Researcher: This site on bacterial tail protein X mixes acidic side chains with exposed hydrophobic ones, so a binder has to cover greasy surface without leaving buried polar groups unpaired.

The target is: MLSYTTIQGDTWDIIARKLWDRETMCSDLMNVNPDHAETIIFSSGIVLNVPEIETAVTVTTAPWRAKS

The starting 80-residue minibinder is: SPEERFRSVKRIARIYIEPMGRLRGVPKREVQEGLDALEAADSLEDIAERVKRVLARVRDKALARVLEYIILRAEAAMAQ

A model of the two together, with the target as the first chain:
Amino acid sequence: MLSYTTIQGDTWDIIARKLWDRETMCSDLMNVNPDHAETIIFSSGIVLNVPEIETAVTVTTAPWRAKS
Amino acid sequence: SPEERFRSVKRIARIYIEPMGRLRGVPKREVQEGLDALEAADSLEDIAERVKRVLARVRDKALARVLEYIILRAEAAMAQ
Repeated sequence: MLSYTTIQGDTWDIIARKLWDRETMCSDLMNVNPDHAETIIFSSGIVLNVPEIETAVTVTTAPWRAKS
Repeated sequence: SPEERFRSVKRIARIYIEPMGRLRGVPKREVQEGLDALEAADSLEDIAERVKRVLARVRDKALARVLEYIILRAEAAMAQ
């Protein structure tokens, strides 16, 4: 199980985009962090569990979508 | 593209609302009201308008905060 440490202003969908270049994977991230279920906008320094998902997609695989 | 932004906001909003009953115990009726508003929406402006109407009726505080965030996301996407 990997981890991610939040920065100020992170949200579930922003983090999912950082990790997997797919905002919609935020549901998978939420599922493994039930202790933070009521958080929408994170403070810095919160450590989240990152699920190991069967995807090899990285931030660099869709360069024409960098504007998000 | 404006159409891509609309689809993205709608998809993200559904992801935040849909599990609220299971993960946070939000009444299923309130969750469904939020989902119905999203499915009926035809534009970013329409998302914001419809979700504001749901927010006015919702009593669950966790769902209300999600709906507020969705409105902000939709309005930010409109400003692009």

How do they meet?

Modeller: Mainly through the binder's first and fourth helices. The first lies against the target's Trp12, Asp13 and the stretch from Glu23 to Ser27, while the fourth meets its Thr11, Asp13 and Ile40. Every structure and binding effect here is a computer prediction, with nothing measured.

Researcher: In helix 1, Arg11 rests on target Thr24, and Tyr16 hydrogen-bonds to target Asp13 and the Trp12 backbone. What does R11T+Y16H do?

Modeller: It underperforms the start in silico. No reliable bound arrangement emerges, so contacts cannot explain the loss.

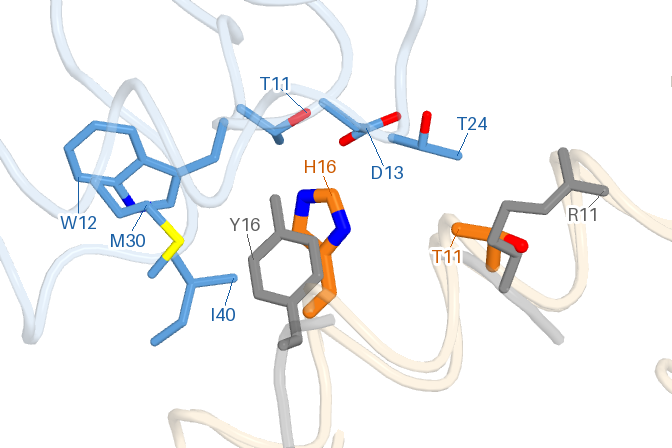
R11T+Y16H near target Trp12, Asp13 and Thr24, with old side chains gray, new ones orange and target residues blue. The close-ups each come from a single predicted structure, whose polar contacts are dashed; the discussion ignores those that don't recur across predictions.

Researcher: And P19A? That helix 1 proline has no lasting target contact.

Modeller: Computed binding goes up sharply, making this the best design so far. Ala19 only grazes target Met30, but binder Tyr16 and Leu23 now contact that methionine, and binder Arg22 hydrogen-bonds to target Asn31. Proline lacks a backbone hydrogen-bond donor, so replacing it probably lets the helix settle against the target.

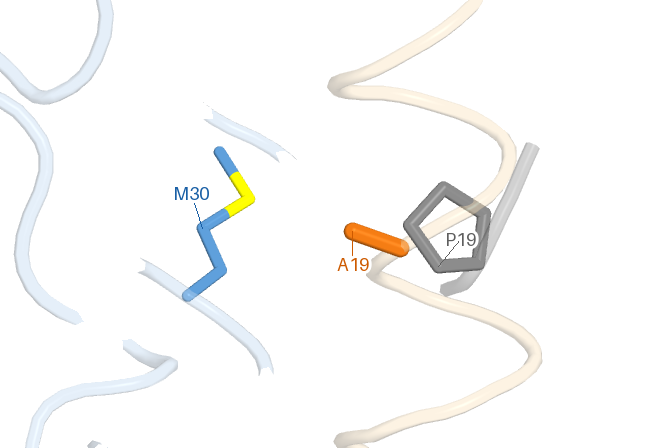
P19A beside target Met30.

Researcher: On that helix, Ile12 touches target Asp13, Glu23 and Thr24, while Leu23 covers target Met30 and Ala37. What about I12V+L23I?

Modeller: That is a predicted loss. Ile23 adds target Pro34, but Val12 keeps only target Asp13. The shorter valine may be responsible, though neither mutation is isolated.

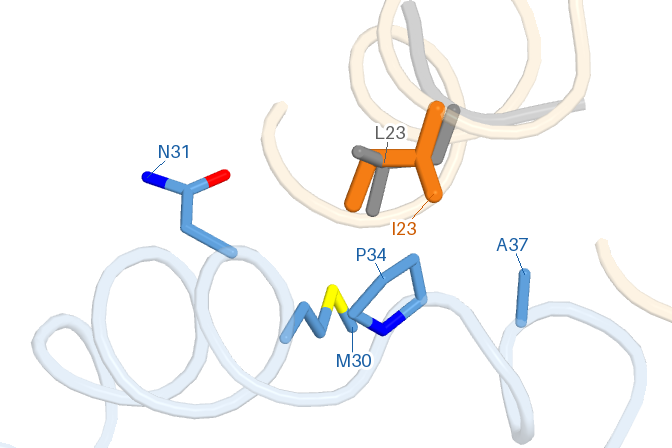
L23I near target Met30, Pro34 and Ala37.

Researcher: A40R+A48V changes alanines in helices 2 and 3, neither in regular contact with the target. Any effect?

Modeller: Computed binding is essentially unchanged. Neither replacement engages the target, and neither is kept.

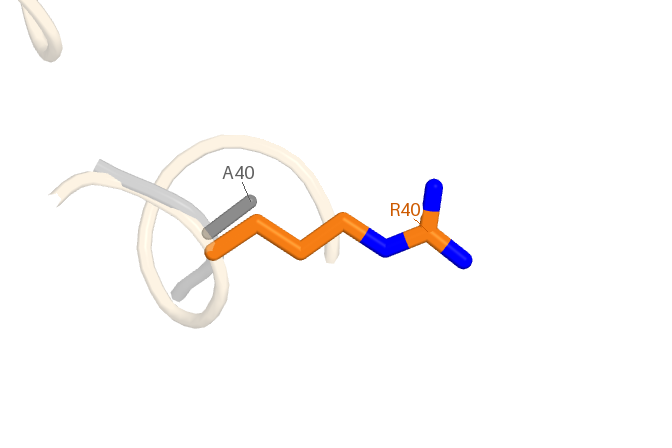
A40R, with no target residue close enough to draw.

Researcher: Val66, in helix 4, just brushes target Ile40. How does V66W fare?

Modeller: It is expected to be a weaker binder. Tryptophan reaches target Trp12, Thr39 and Ile40, but binder Tyr16 and Tyr69 lose their hydrogen bonds to the target's Trp12 backbone and Thr11, respectively. The bulky ring seems to displace its neighbors.

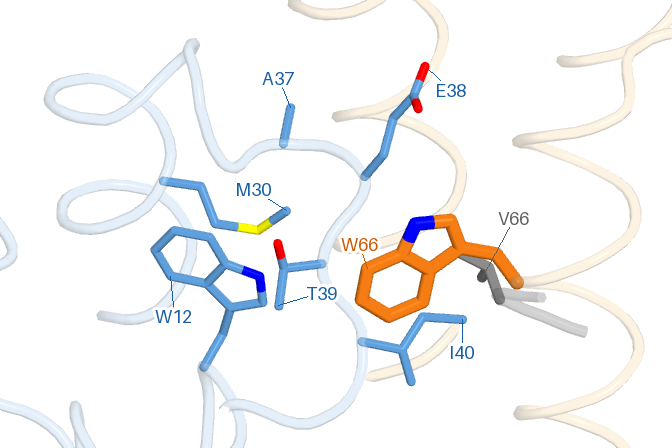
V66W near target Trp12, Thr39 and Ile40.

Researcher: Ile15 in helix 1 lies against target Thr24, Cys26 and Ser27. What happens with I15N?

Modeller: Computed binding goes down steeply. Asparagine hydrogen-bonds to the target's Thr24 backbone and still touches its Ser27, but that probably cannot repay the lost hydrophobic cover and the cost of stripping water from an amide.

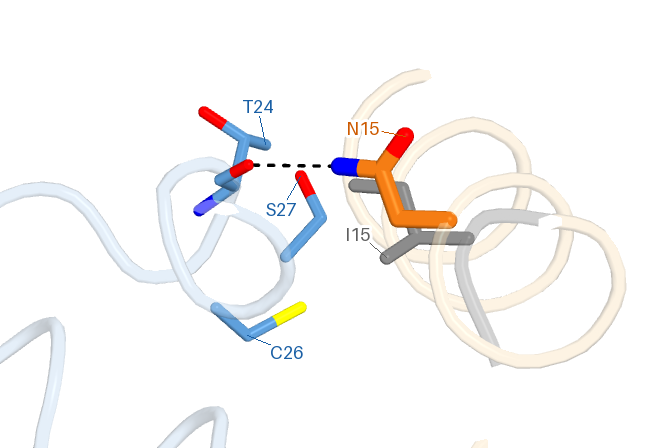
I15N with target Thr24, Cys26 and Ser27.

Researcher: What of A13G+G25P? Neither Ala13 in helix 1 nor Gly25 in the following loop holds a target contact.

Modeller: This candidate outperforms the best design so far in silico, so both mutations join P19A. They stay off the interface, yet binder Ala19 settles onto target Met30 and binder Arg22 hydrogen-bonds to target Ser27. Binder Ile15 and Tyr16 leave target Cys26 and Met30, respectively. Proline may stiffen the loop, but the contacts offer no clear explanation.

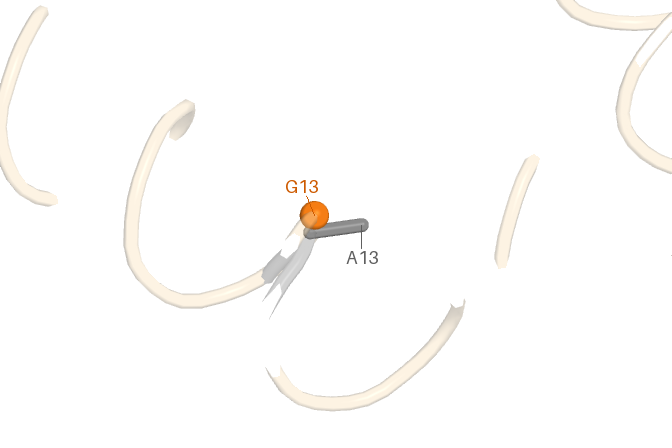
A13G, with no target residue within drawing range.

Researcher: And R11E+R59E? Binder Arg11 leans on target Thr24, while Arg59, in a binder loop, has no consistent target partner.

Modeller: The pair is predicted to be harmless but no help, and is dropped. Glu11 still touches target Thr24, while binder Arg22 loses its bond to target Ser27.

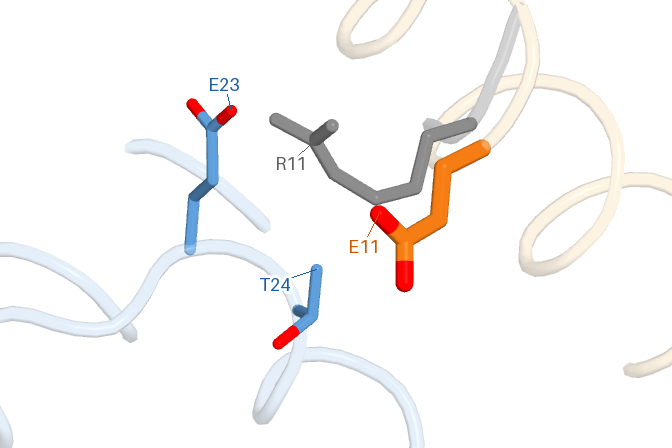
R11E beside target Glu23 and Thr24.

Researcher: R11E+D60S pairs the same mutation with one at loop residue Asp60, which also lacks a stable target contact. What then?

Modeller: There is a predicted gain, and both are carried forward. Glu11 keeps target Thr24, and Ser60 stays unengaged. Binder Tyr16 gains target Cys26 and Met30, binder Met20 replaces Arg24 against target Ala37, and the Arg22 bond again disappears. The previous candidate suggests that the loop mutation matters, but D60S is never seen alone.

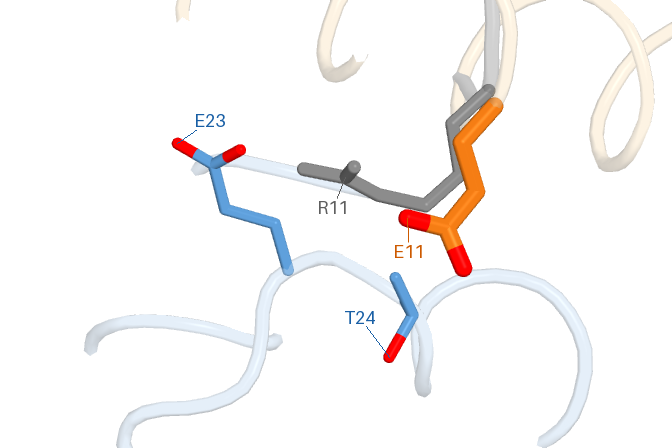
R11E, from R11E+D60S, with target Glu23 and Thr24.

Researcher: Binder Tyr16 now hydrogen-bonds to target Trp12 and Asp13 and touches target Cys26, Met30 and Ile40. Arg65, in helix 4, bonds to the target's Glu38 backbone. How about Y16I+R65L?

Modeller: It underperforms badly in silico. Ile16 retains only target Cys26 and Met30, and Leu65 merely rests against target Glu38. Both lose hydrogen bonds, so either could be responsible.

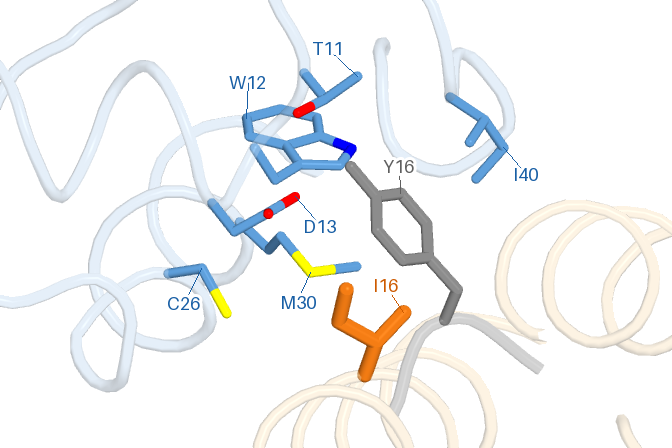
Y16I, from Y16I+R65L, near target Trp12, Asp13, Cys26 and Met30.

Researcher: And Y16I alone, replacing that same tyrosine?

Modeller: The predicted loss is large even with binder Arg65 intact. Isoleucine again touches target Cys26 and Met30, but apparently lacks the reach and polar tip to engage target Trp12 and Asp13.

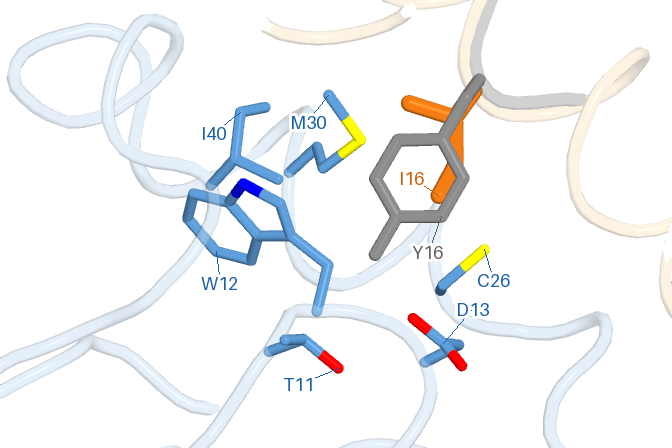
Y16I among target Trp12, Asp13, Cys26 and Met30.

Researcher: Arg22 in helix 1 now only skims target Ser27 and Asn31. What does R22Q do?

Modeller: Computed binding holds level, and arginine stays. Glutamine makes no lasting contact, suggesting those light touches contribute little.

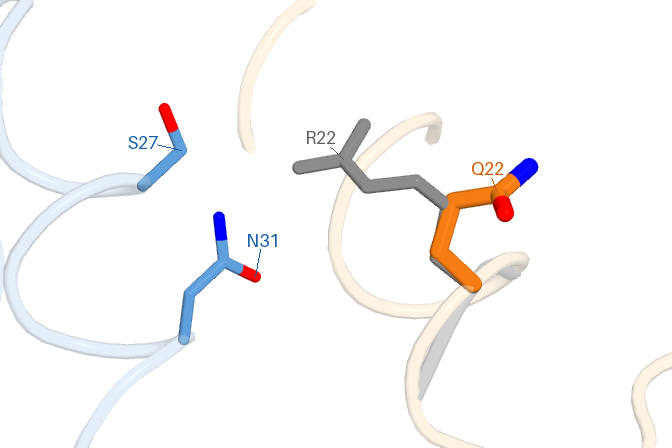
R22Q near target Ser27 and Asn31.

Researcher: Y16F+L72R removes the hydroxyl facing target Trp12 and Asp13, and changes a helix 4 leucine that grazes target Ile41. The result?

Modeller: It is expected to be a much weaker binder. Phe16 keeps most of the ring's packing but none of the hydrogen bonds, while Arg72 still grazes target Ile41. The missing hydroxyl is the likelier cause, though L72R may contribute.

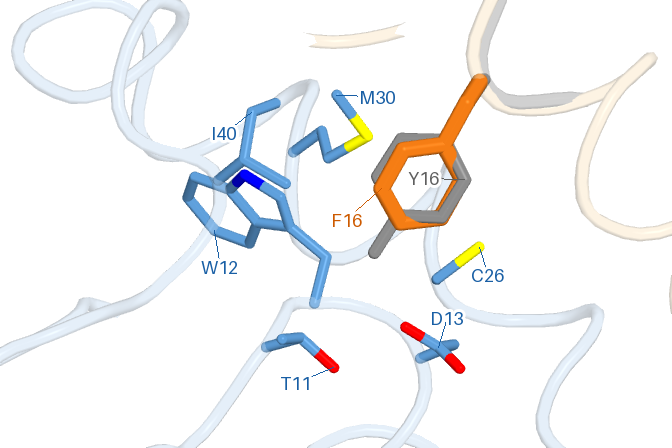
Y16F with target Trp12, Asp13, Cys26 and Ile40.

Researcher: Met20 in helix 1 contacts target Ala37, and binder Val66 lightly meets target Ile40. What about M20F+V66F?

Modeller: Together they are predicted to be very harmful. Both rings reach target Glu38, and Phe66 also contacts target Met30 and Ile40, but binder Tyr69 loses its hydrogen bonds to target Thr11 and Asp13. As with V66W, crowding is plausible.

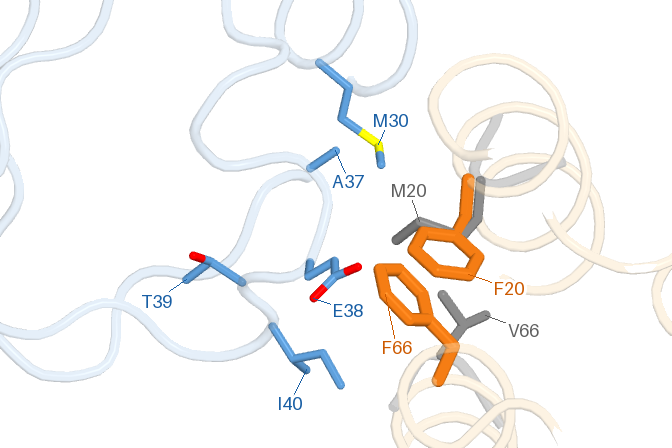
M20F+V66F near target Met30, Ala37, Glu38 and Ile40.

Researcher: And I12R+R22K? Binder Ile12 sits against target Asp13, Glu23 and Thr24, and binder Arg22 has only its glancing contacts.

Modeller: Computed binding goes far down, and the binder cannot be placed with confidence. Since position 22 tolerates glutamine, I suspect arginine fits poorly at 12, despite the nearby acids.

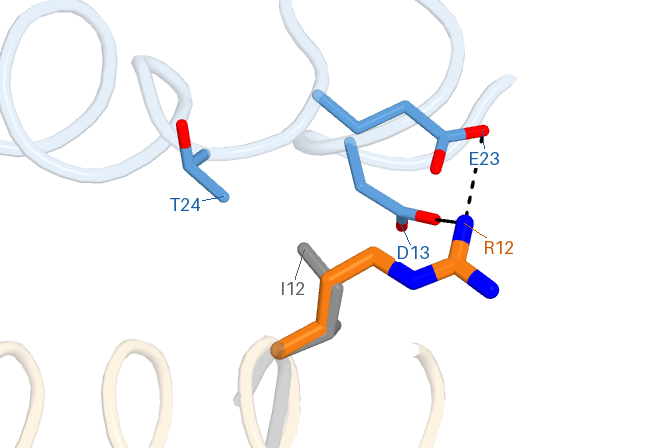
I12R beside target Asp13, Glu23 and Thr24.

Researcher: Y16S+L23R replaces the tyrosine bonded to target Trp12 and Asp13, and the leucine over target Met30 and Ala37. How does it compare?

Modeller: It brings a large predicted loss, with no dependable complex to inspect. Serine is probably too short to stand in for tyrosine, and arginine would put charge on a hydrophobic patch.

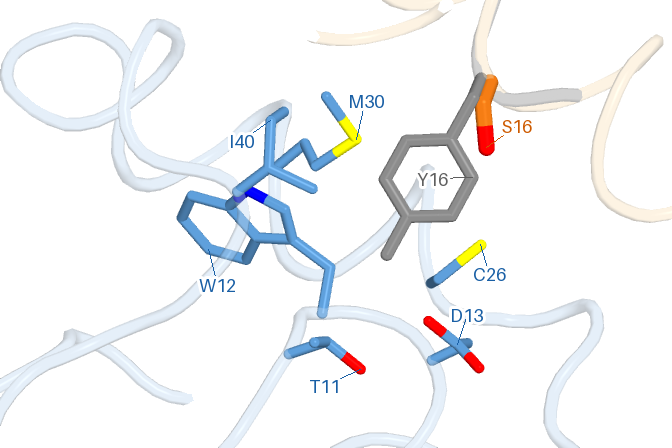
Y16S, laid onto the earlier design's pose, near target Trp12, Asp13 and Met30.

Researcher: Tyr69 in helix 4 hydrogen-bonds to target Thr11 and Asp13 and lies on target Ile40. What does Y69L do?

Modeller: It underperforms in silico. Leucine keeps only target Ile40, which binder Tyr16 no longer touches. Binder Arg73 picks up a bond to target Thr11, apparently too little to compensate.

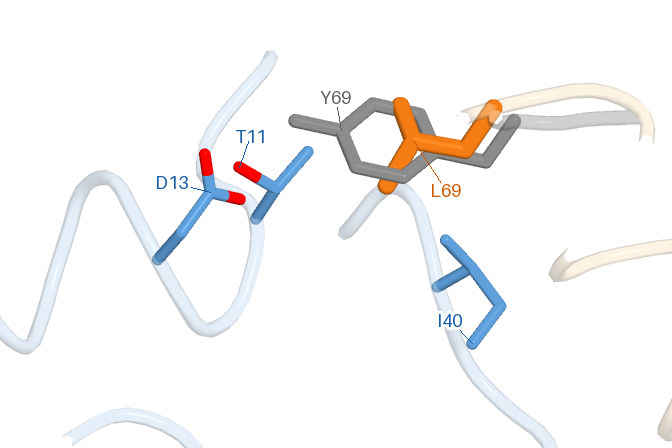
Y69L with target Thr11, Asp13 and Ile40.

Researcher: Which design is best overall?

Modeller: The one carrying R11E+A13G+P19A+G25P+D60S, which far outperforms the start in silico and has a confidently predicted interface.

Its sequence is: SPEERFRSVKEIGRIYIEAMGRLRPVPKREVQEGLDALEAADSLEDIAERVKRVLARVRSKALARVLEYIILRAEAAMAQ

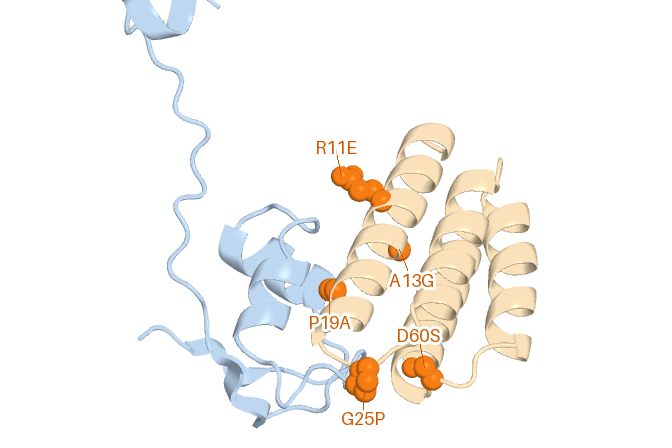
The final complex, with the target pale blue, the binder pale orange and side chains that differ from the start as orange spheres.

Researcher: So what does this target want from a binder?

Modeller: The predictions favor tyrosines at binder positions 16 and 69, whose rings cover hydrophobic surface while they hydrogen-bond around target Asp13. They favor isoleucines at 12 and 15 against target Thr24, and alanine over proline at 19, beside target Met30. In the modelled complex, binder Met20 and Leu23 cover target Ala37, binder Arg24 and Arg65 engage target Glu38, and binder Arg73 forms salt bridges with target Asp13 and Glu23, though their individual contributions are untested.

Binder positions 11 and 22 appear more forgiving. The predictions disfavor replacing either tyrosine, putting a small polar residue at 15, and probably shortening or charging position 12. They also disfavor large aromatics at 66, where extra contact coincides with lost tyrosine hydrogen bonds.